The starting design was a 125-residue nanobody that had no reliably predicted position on its target, a Cupin 2 conserved barrel domain-containing protein from an Acidimicrobiaceae bacterium (possibly just one domain of it). All structures and binding changes here came from a computational model assessing predicted interfaces, and none was measured.

Target sequence: MVLEPGERSPMHHHEHDYIVVVVEGDHVTVEPLEAGSKSAPVVPGHSVFLRKGGTEVAVNSGAVRYRDVQIELLDS

Starting nanobody: QVQLQESGGGLVQAGGSLRLSCAASGGSFGLESMGWFRQAPGKEREFVAASYWSYGSTYYADSVRGRFTISRDNAKNTVYLEMNSLKPEDTAVYYCAATFFFDWYYDGPEEYDFWGQGTQVTVSS

The predicted pose of the binder on its target:
């Protein structure tokens, strides 16, 4: 996923657990469908494991391009 | 299975301090979030503080910000809660909680997979 500063993703739903690897960026905001916004600084090269079931919009709330790689963990 | 064991609870006078500890064992390497919830008599369990391994982020409930400090010793798989300027309103059972997931909803108890047995903190006036 790639977002320029201030750019918003489409609303999207995660059907599977997934790993996010940050390639570039400094700050992201997540706007869940049924909850308040959450924000965090991000560091290039960091990866995190996230639980399925979220429906949200991602916003680049930073000053530099945001880019990540998302790896979905398909059910076996 | 990850197991969490709290210690450090007790009775203290208002204005006093306590330090809670929570040690994780049983395959606990790589825990993303460790934190504290509390439950007072007649109330629902509420978020107190959380420490995320990623980015070194810490989060606090508004009612404790500036008085409580969470810290984490990853070598010991242990999280600490330093509680200063304690008030009678802080009286509760304090529960350690943990998960392997990074979660934007750090204050939701449903997002934590592992729970301790709880330790009583009583603050007298």
């Amino acid at each position: 996923m790639v977002l320029e500063p201030g750019e918003r993703s489409p609303m999207h739903h995660h059907e599977h657990d997934y790993i996010v690897v940050v390639v570039e960026g400094d700050h992201v905001t997540v706007e869940p469908l049924e909850a308040g916004s959450k924000s965090a600084p991000v560091v290039p090269g960091h990866s995190v494991f996230l639980r399925k079931g979220g429906t949200e919009v991602a916003v680049n709330s930073g000053a530099v391009r945001y880019r990540d790689v998302q790896i979905e963990l398909l059910d076996s | 299975q990850v197991q969490l064991q709290e210690s450090g609870g007790g009775l203290v006078q208002a204005g006093g301090s306590l330090r809670l500890s929570c040690a994780a064992s049983g395959g606990s390497f790589g825990l993303e979030s460790m934190g504290w919830f509390r439950q007072a008599p007649g109330k629902e369990r509420e978020f107190v503080a959380a420490s995320y391994w990623s980015y070194g982020s810490t989060y606090y409930a508004d009612s404790v910000r500036g008085r409580f400090t969470i810290s984490r010793d990853n070598a010991k798989n242990t999280v600490y809660l330093e509680m200063n300027s304690l008030k009678p309103e802080d009286t509760a059972v304090y529960y350690c909680a943990a998960t392997f997931f990074f979660d934007w909803y750090y204050d939701g108890p449903e997002e934590y997979d592992f729970w301790g047995q709880g330790t009583q903190v009583t603050v007298s006036s």

Numbering runs sequentially along each chain, without an antibody scheme. Every substitution was in the nanobody, and each variant was built on and compared with the parent, meaning the best design so far.

Y105W+D113P, both in CDR3, weakened predicted binding. The first enlarged an aromatic ring, and the second swapped an acid for a rigid proline. Neither parent nor variant docked convincingly, so there were no contacts to explain the result.

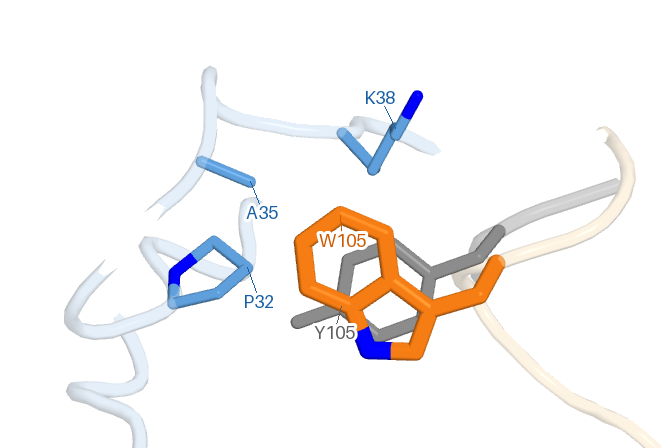
Y105W near target P32, A35 and K38, with the old side chain in gray, the new one in orange and target residues in blue. These views use one predicted model apiece and draw its polar contacts as dashes; the discussion ignores those that don't recur across predictions.

With S54P+F102Y, predicted binding was weaker. Proline restricted the CDR2 backbone and tyrosine added a hydroxyl in CDR3, but the placement stayed uncertain and neither could be singled out.

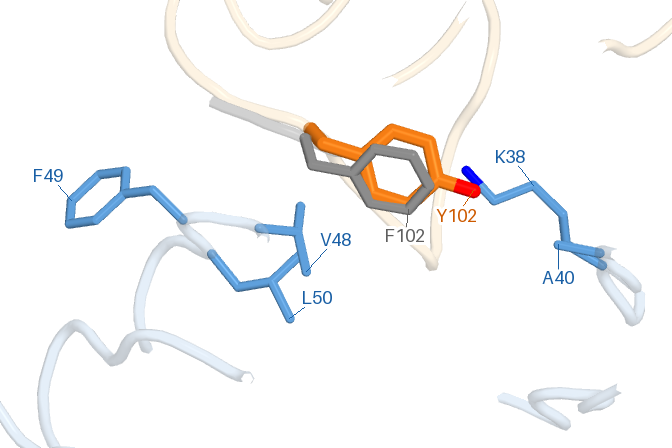
F102Y with target K38, A40, V48, F49 and L50.

Y55T+T99V also gave weaker predicted binding. CDR2 lost an aromatic ring and CDR3 a hydroxyl, and the nanobody still found no settled position.

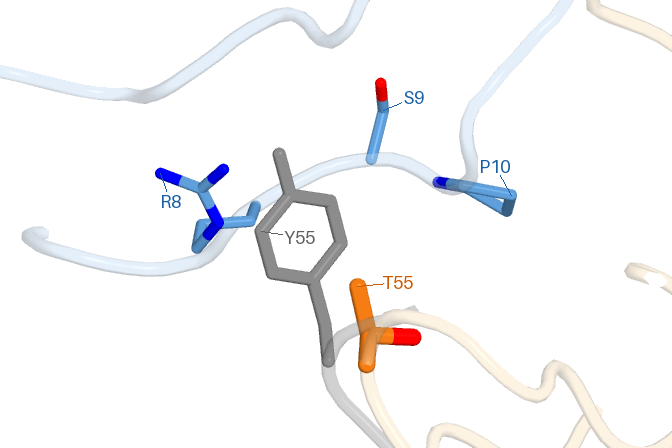
Y55T near target R8, S9 and P10, with the old binder laid onto the new pose.

For W53H+Y55E+F101E, predicted binding fell. Three large aromatics in CDR2 and CDR3 became polar or acidic residues. That could have removed useful packing surface, though no dependable complex emerged to support the idea.

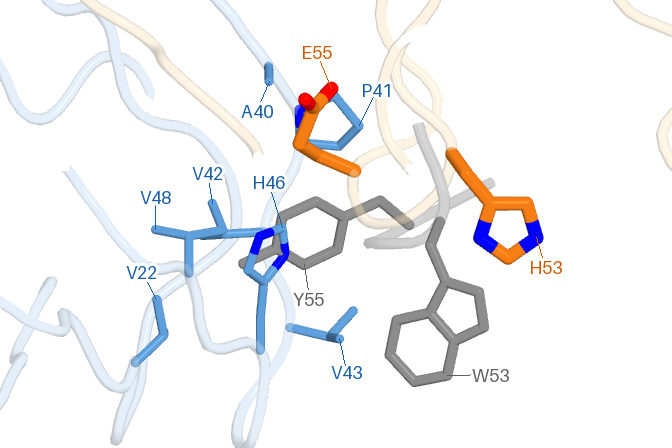
Y55E and W53H with target V22, P41, V42, V43, H46 and V48.

F102D made predicted binding weaker on its own. Phenylalanine was evidently preferred to a short, charged side chain at this CDR3 position, but the uncertain docking left the reason open.

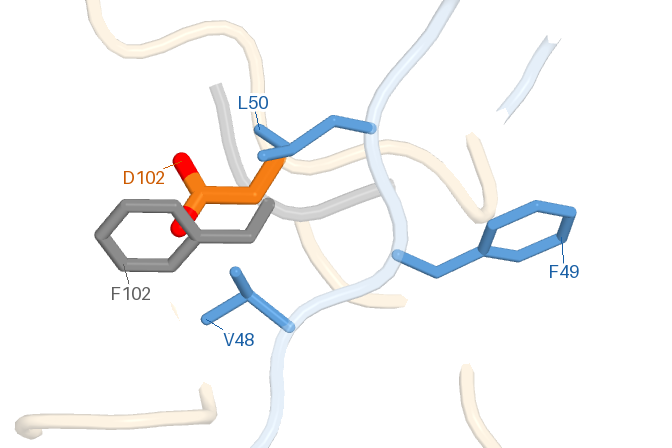
F102D beside target V48, F49 and L50.

Y55F+E111R strengthened predicted binding and became the parent. The nanobody now had a defined position. In CDR2, F55 lay against target V22, P41, V42, V43, H46 and V48, a mostly nonpolar patch that plausibly suited a ring with no hydroxyl to bury. In CDR3, R111 hydrogen bonded through its backbone to target R51. A backbone bond does not require arginine, so it left the value of the charge reversal unexplained, and neither substitution was tested alone.

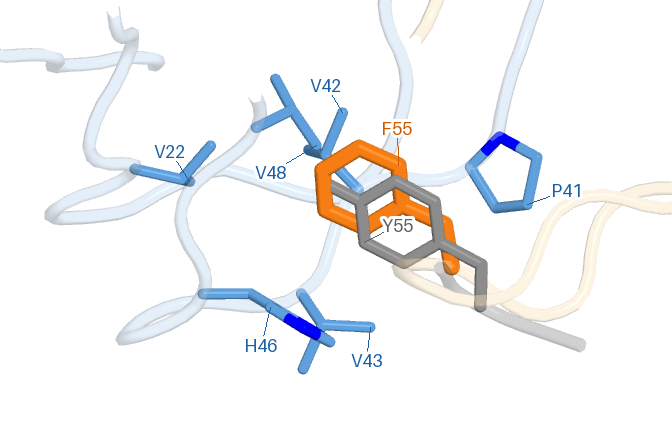
Y55F among target V22, P41, V42, V43, H46 and V48.

Predicted binding was much weaker with S57D+F101N+Y106R. In the parent, S57 of CDR2 had rested on target P41, while in CDR3, F101 had covered target F49, L50 and R51, and Y106 had leaned on target K38. The variant had no reliable placement. Losing a ring from a hydrophobic contact and putting arginine beside lysine were both plausible costs.

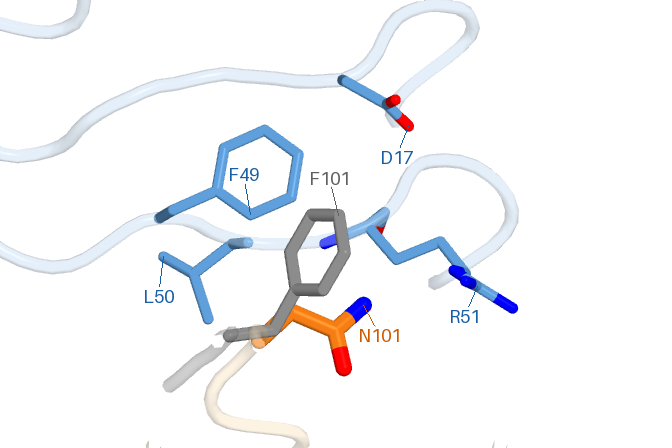
F101N with target D17, F49, L50 and R51.

F101G alone lowered predicted binding. Glycine only grazed target F49 and R51, where the ring had packed against both and against L50. Elsewhere, the nanobody's F102 gained a backbone hydrogen bond with target R51, and its Y105 bonded to the backbone of target L33 and T55, but its F55 came away from target V22, P41 and V42. The new hydrogen bonds apparently could not make up for the lost packing.

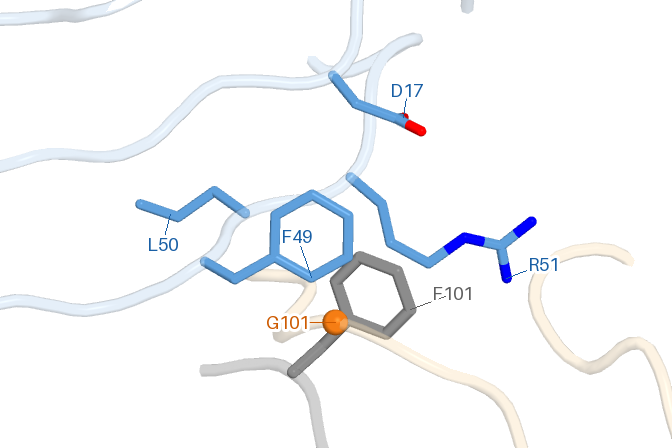
F101G with target D17, F49, L50 and R51.

Y59G left predicted binding weaker too. This CDR2 tyrosine had hydrogen bonded to the backbone of target S39, and glycine made no lasting contact. The nanobody's F55 picked up target A40 while losing V22, P41 and V42, suggesting that Y59 also helped hold CDR2 in place.

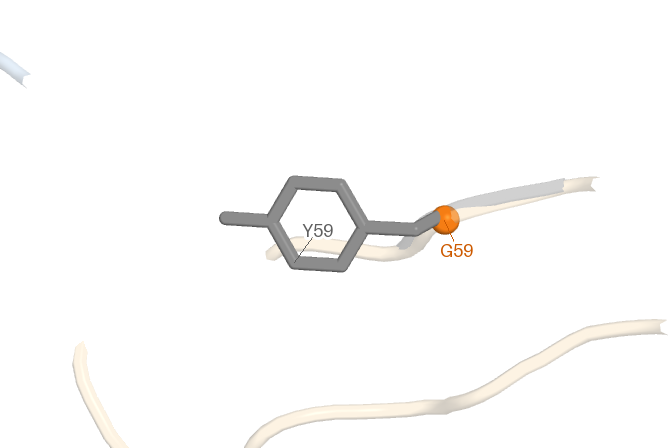
Y59G with the old binder laid onto the new pose and no target residue close enough to draw.

S57P+F101V reduced predicted binding. The docking became uncertain, leaving no clear replacement for the contacts of S57 with target P41 or of F101 with target F49, L50 and R51. Valine was hydrophobic but may have been too short, and proline may have distorted CDR2.

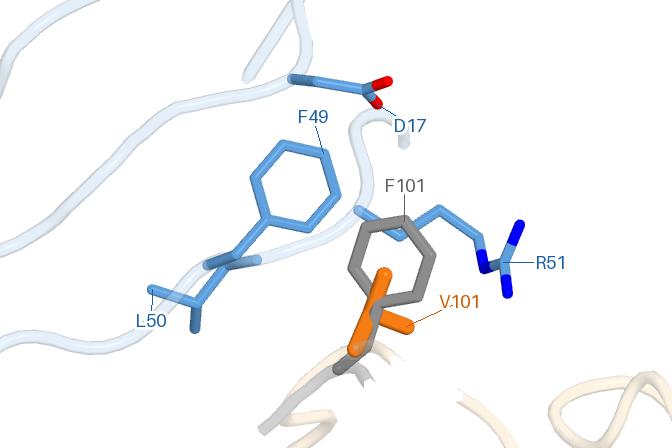
F101V with target D17, F49, L50 and R51.

F101Y made predicted binding much stronger and was carried forward. Tyrosine kept the packing on target F49, L50 and R51, and added both packing and a hydrogen bond with target D17. Only a hydroxyl had been added, so the likely explanation was that the ring already fitted and its tip could now reach an acidic partner.

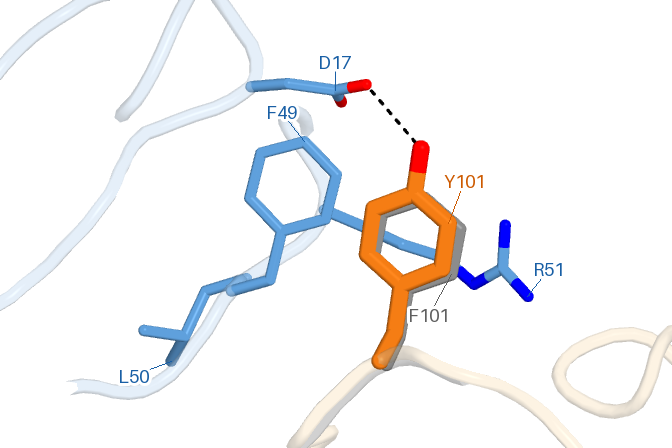
F101Y with target D17, F49, L50 and R51.

With E32L+F55L+Y101V, predicted binding dropped sharply. E32 in CDR1 had only brushed target V48, but F55 had covered the patch around target V43, and Y101 had spanned target D17 and F49 through R51. The variant no longer docked reliably. Shrinking both rings seemed the likelier cause, although the three substitutions were not separated.

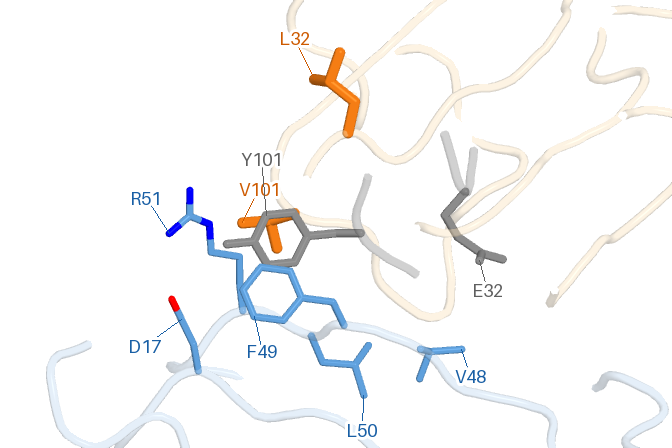
Y101V and E32L with target D17, V48, F49, L50 and R51.

S54T+R111H+Y112L gave far weaker predicted binding. In CDR2, T54 kept serine's backbone hydrogen bond to target H46 and added packing on H46 and V48. In CDR3, H111 kept the backbone bond to target R51, while L112 lost tyrosine's faint contact with that residue. The larger changes were nearby, where the nanobody's F55 left target V22 and V43 and its S57 left target P41. The extra methyl at 54 may have nudged CDR2, but it was not tested alone.

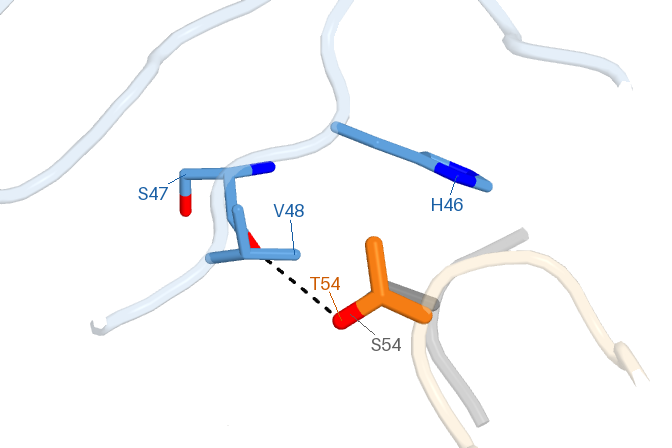
S54T beside target H46, S47 and V48.

Y105F weakened predicted binding greatly. Tyrosine had packed on target P32, and phenylalanine touched A35 and K38 as well. However, the nanobody lost the backbone hydrogen bond from S54 to target H46, the packing of S57 on target P41, and the salt bridge from D103 to target R51. The hydroxyl had shown no steady hydrogen bond in this parent, so the local contacts did not explain its importance. It may have helped position CDR3.

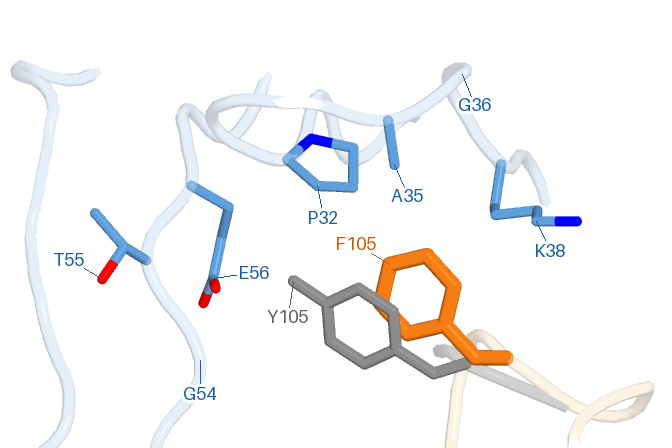
Y105F with target P32, A35, K38, G54, T55 and E56.

Predicted binding declined with S57V+E110S. Valine touched target A40 in addition to serine's partner P41, while position 110 in CDR3 had no steady target contact before or after. The nanobody's Y105 gained packing on target G54, and its S54 lost the backbone bond to target H46. These small shifts offered no clear cause.

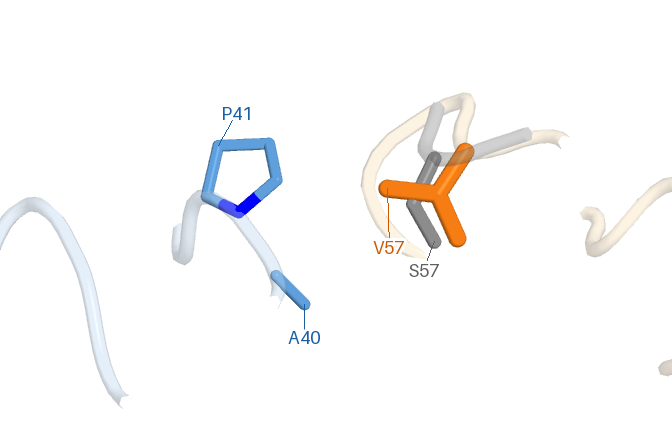
S57V next to target A40 and P41.

E32D+Y52M+G108N produced much stronger predicted binding and became the parent. None of the new residues, in CDR1, CDR2 and CDR3 respectively, made steady contact with the target, and of the old ones only E32 had grazed target V48. The gain appeared at the nanobody's Y105, which now packed on target G54 and hydrogen bonded to target E56 and the backbone of T55. In exchange, the nanobody's S54 lost its bond to target H46, S57 left target P41, and F102 left target L50. The substitutions probably acted indirectly by reshaping the loops, and none could be credited individually.

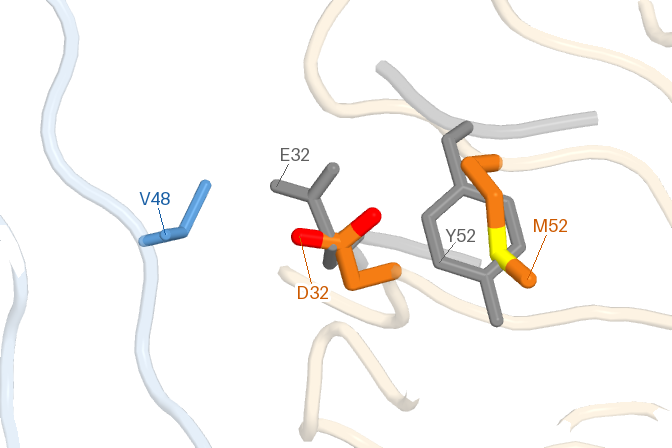
E32D and Y52M near target V48.

For Y101H, predicted binding was weaker. Histidine kept a hydrogen bond to target D17, added one to R51, and still packed on F49, L50 and R51, but it lost the packing on D17. As with the other substitutions at 101, this suggested that a large ring filling the site mattered more than extra polar contacts.

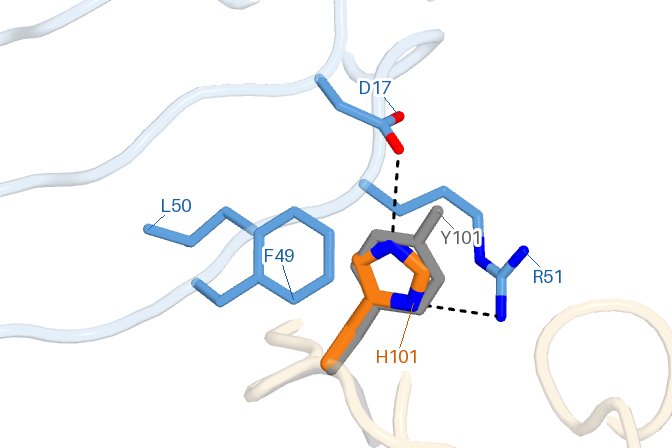
Y101H with target D17, F49, L50 and R51.

W104V+R111Y caused a large fall in predicted binding. W104 in CDR3 had spread across target V28, V30, K38, S39 and A40, a strand surface that valine was probably too small to cover. R111 had packed on target R51 and bonded to it through the backbone, despite their like charges. With no trustworthy placement for the variant, the two effects could not be told apart.

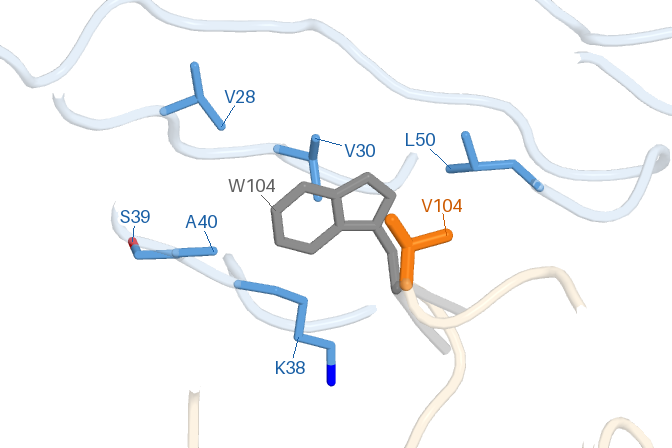
W104V with target V28, V30, K38, S39, A40 and L50, the variant laid onto the earlier design's pose.

T99V+F102L+R111H, all in CDR3, made predicted binding far weaker. T99 had hydrogen bonded to target R51, which valine's side chain could not do. F102 had packed on target V48 and paired backbone to backbone with F49, and R111 had lain against target R51. The docking again became uncertain, perhaps because several neighboring contacts were disturbed together.

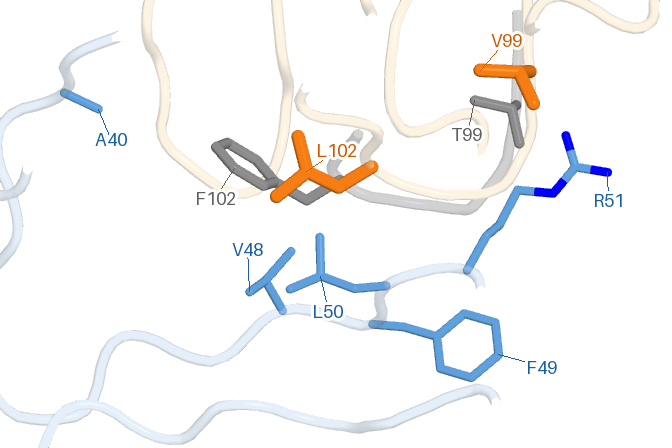
F102L and T99V with target A40, V48, F49, L50 and R51.

The best design overall was the start plus E32D+Y52M+Y55F+F101Y+G108N+E111R. Its predicted binding was much stronger than the start's, and its interface was modelled with confidence.

Final nanobody: QVQLQESGGGLVQAGGSLRLSCAASGGSFGLDSMGWFRQAPGKEREFVAASMWSFGSTYYADSVRGRFTISRDNAKNTVYLEMNSLKPEDTAVYYCAATFYFDWYYDNPERYDFWGQGTQVTVSS

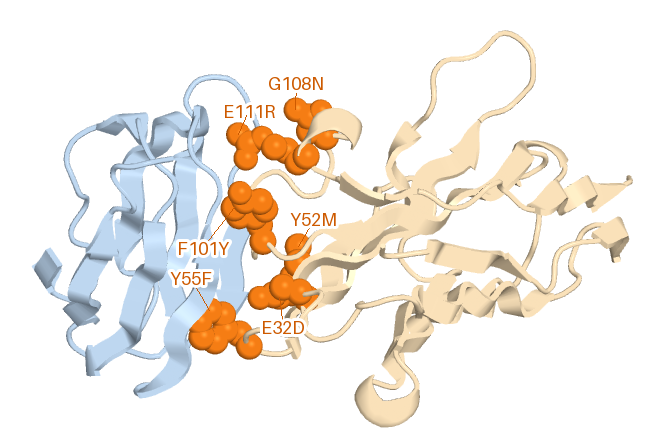
The whole final complex, with the target in pale blue, the nanobody in pale orange and side chains that differ from the start as orange spheres.

On this target, the predictions favored aromatic side chains spread over the strands and adjoining loops, with hydroxyls where a polar partner was within reach. The clearest single-substitution evidence was for tyrosine at nanobody 101, spanning target F49 through R51 and reaching D17, tyrosine at 105, which ended up against target P32, G54, T55 and E56, and tyrosine at 59, bonding to the target S39 backbone. The nanobody's other main packing came from F55 on target P41 through V43, H46 and V48, from F102 along target V48 and F49, and from W104 on target V28, V30 and K38 through A40.

The target's basic residues were met mainly by acidic and polar partners. Nanobody D103 and D113 formed salt bridges with target R51, and T99 hydrogen bonded to it, while nanobody D107 paired with target K38 and Y106 packed against it. R111 was the exception, sitting beside target R51 despite its charge, and every variant that replaced it was predicted to bind more weakly, though always with other substitutions present.

The predictions argued against shrinking the interface aromatics, removing the hydroxyl at 105, or counting an added contact as progress when packing was lost elsewhere. They also favored exploring loop positions that hardly touched the target, since a group of such substitutions gave one of the large predicted gains.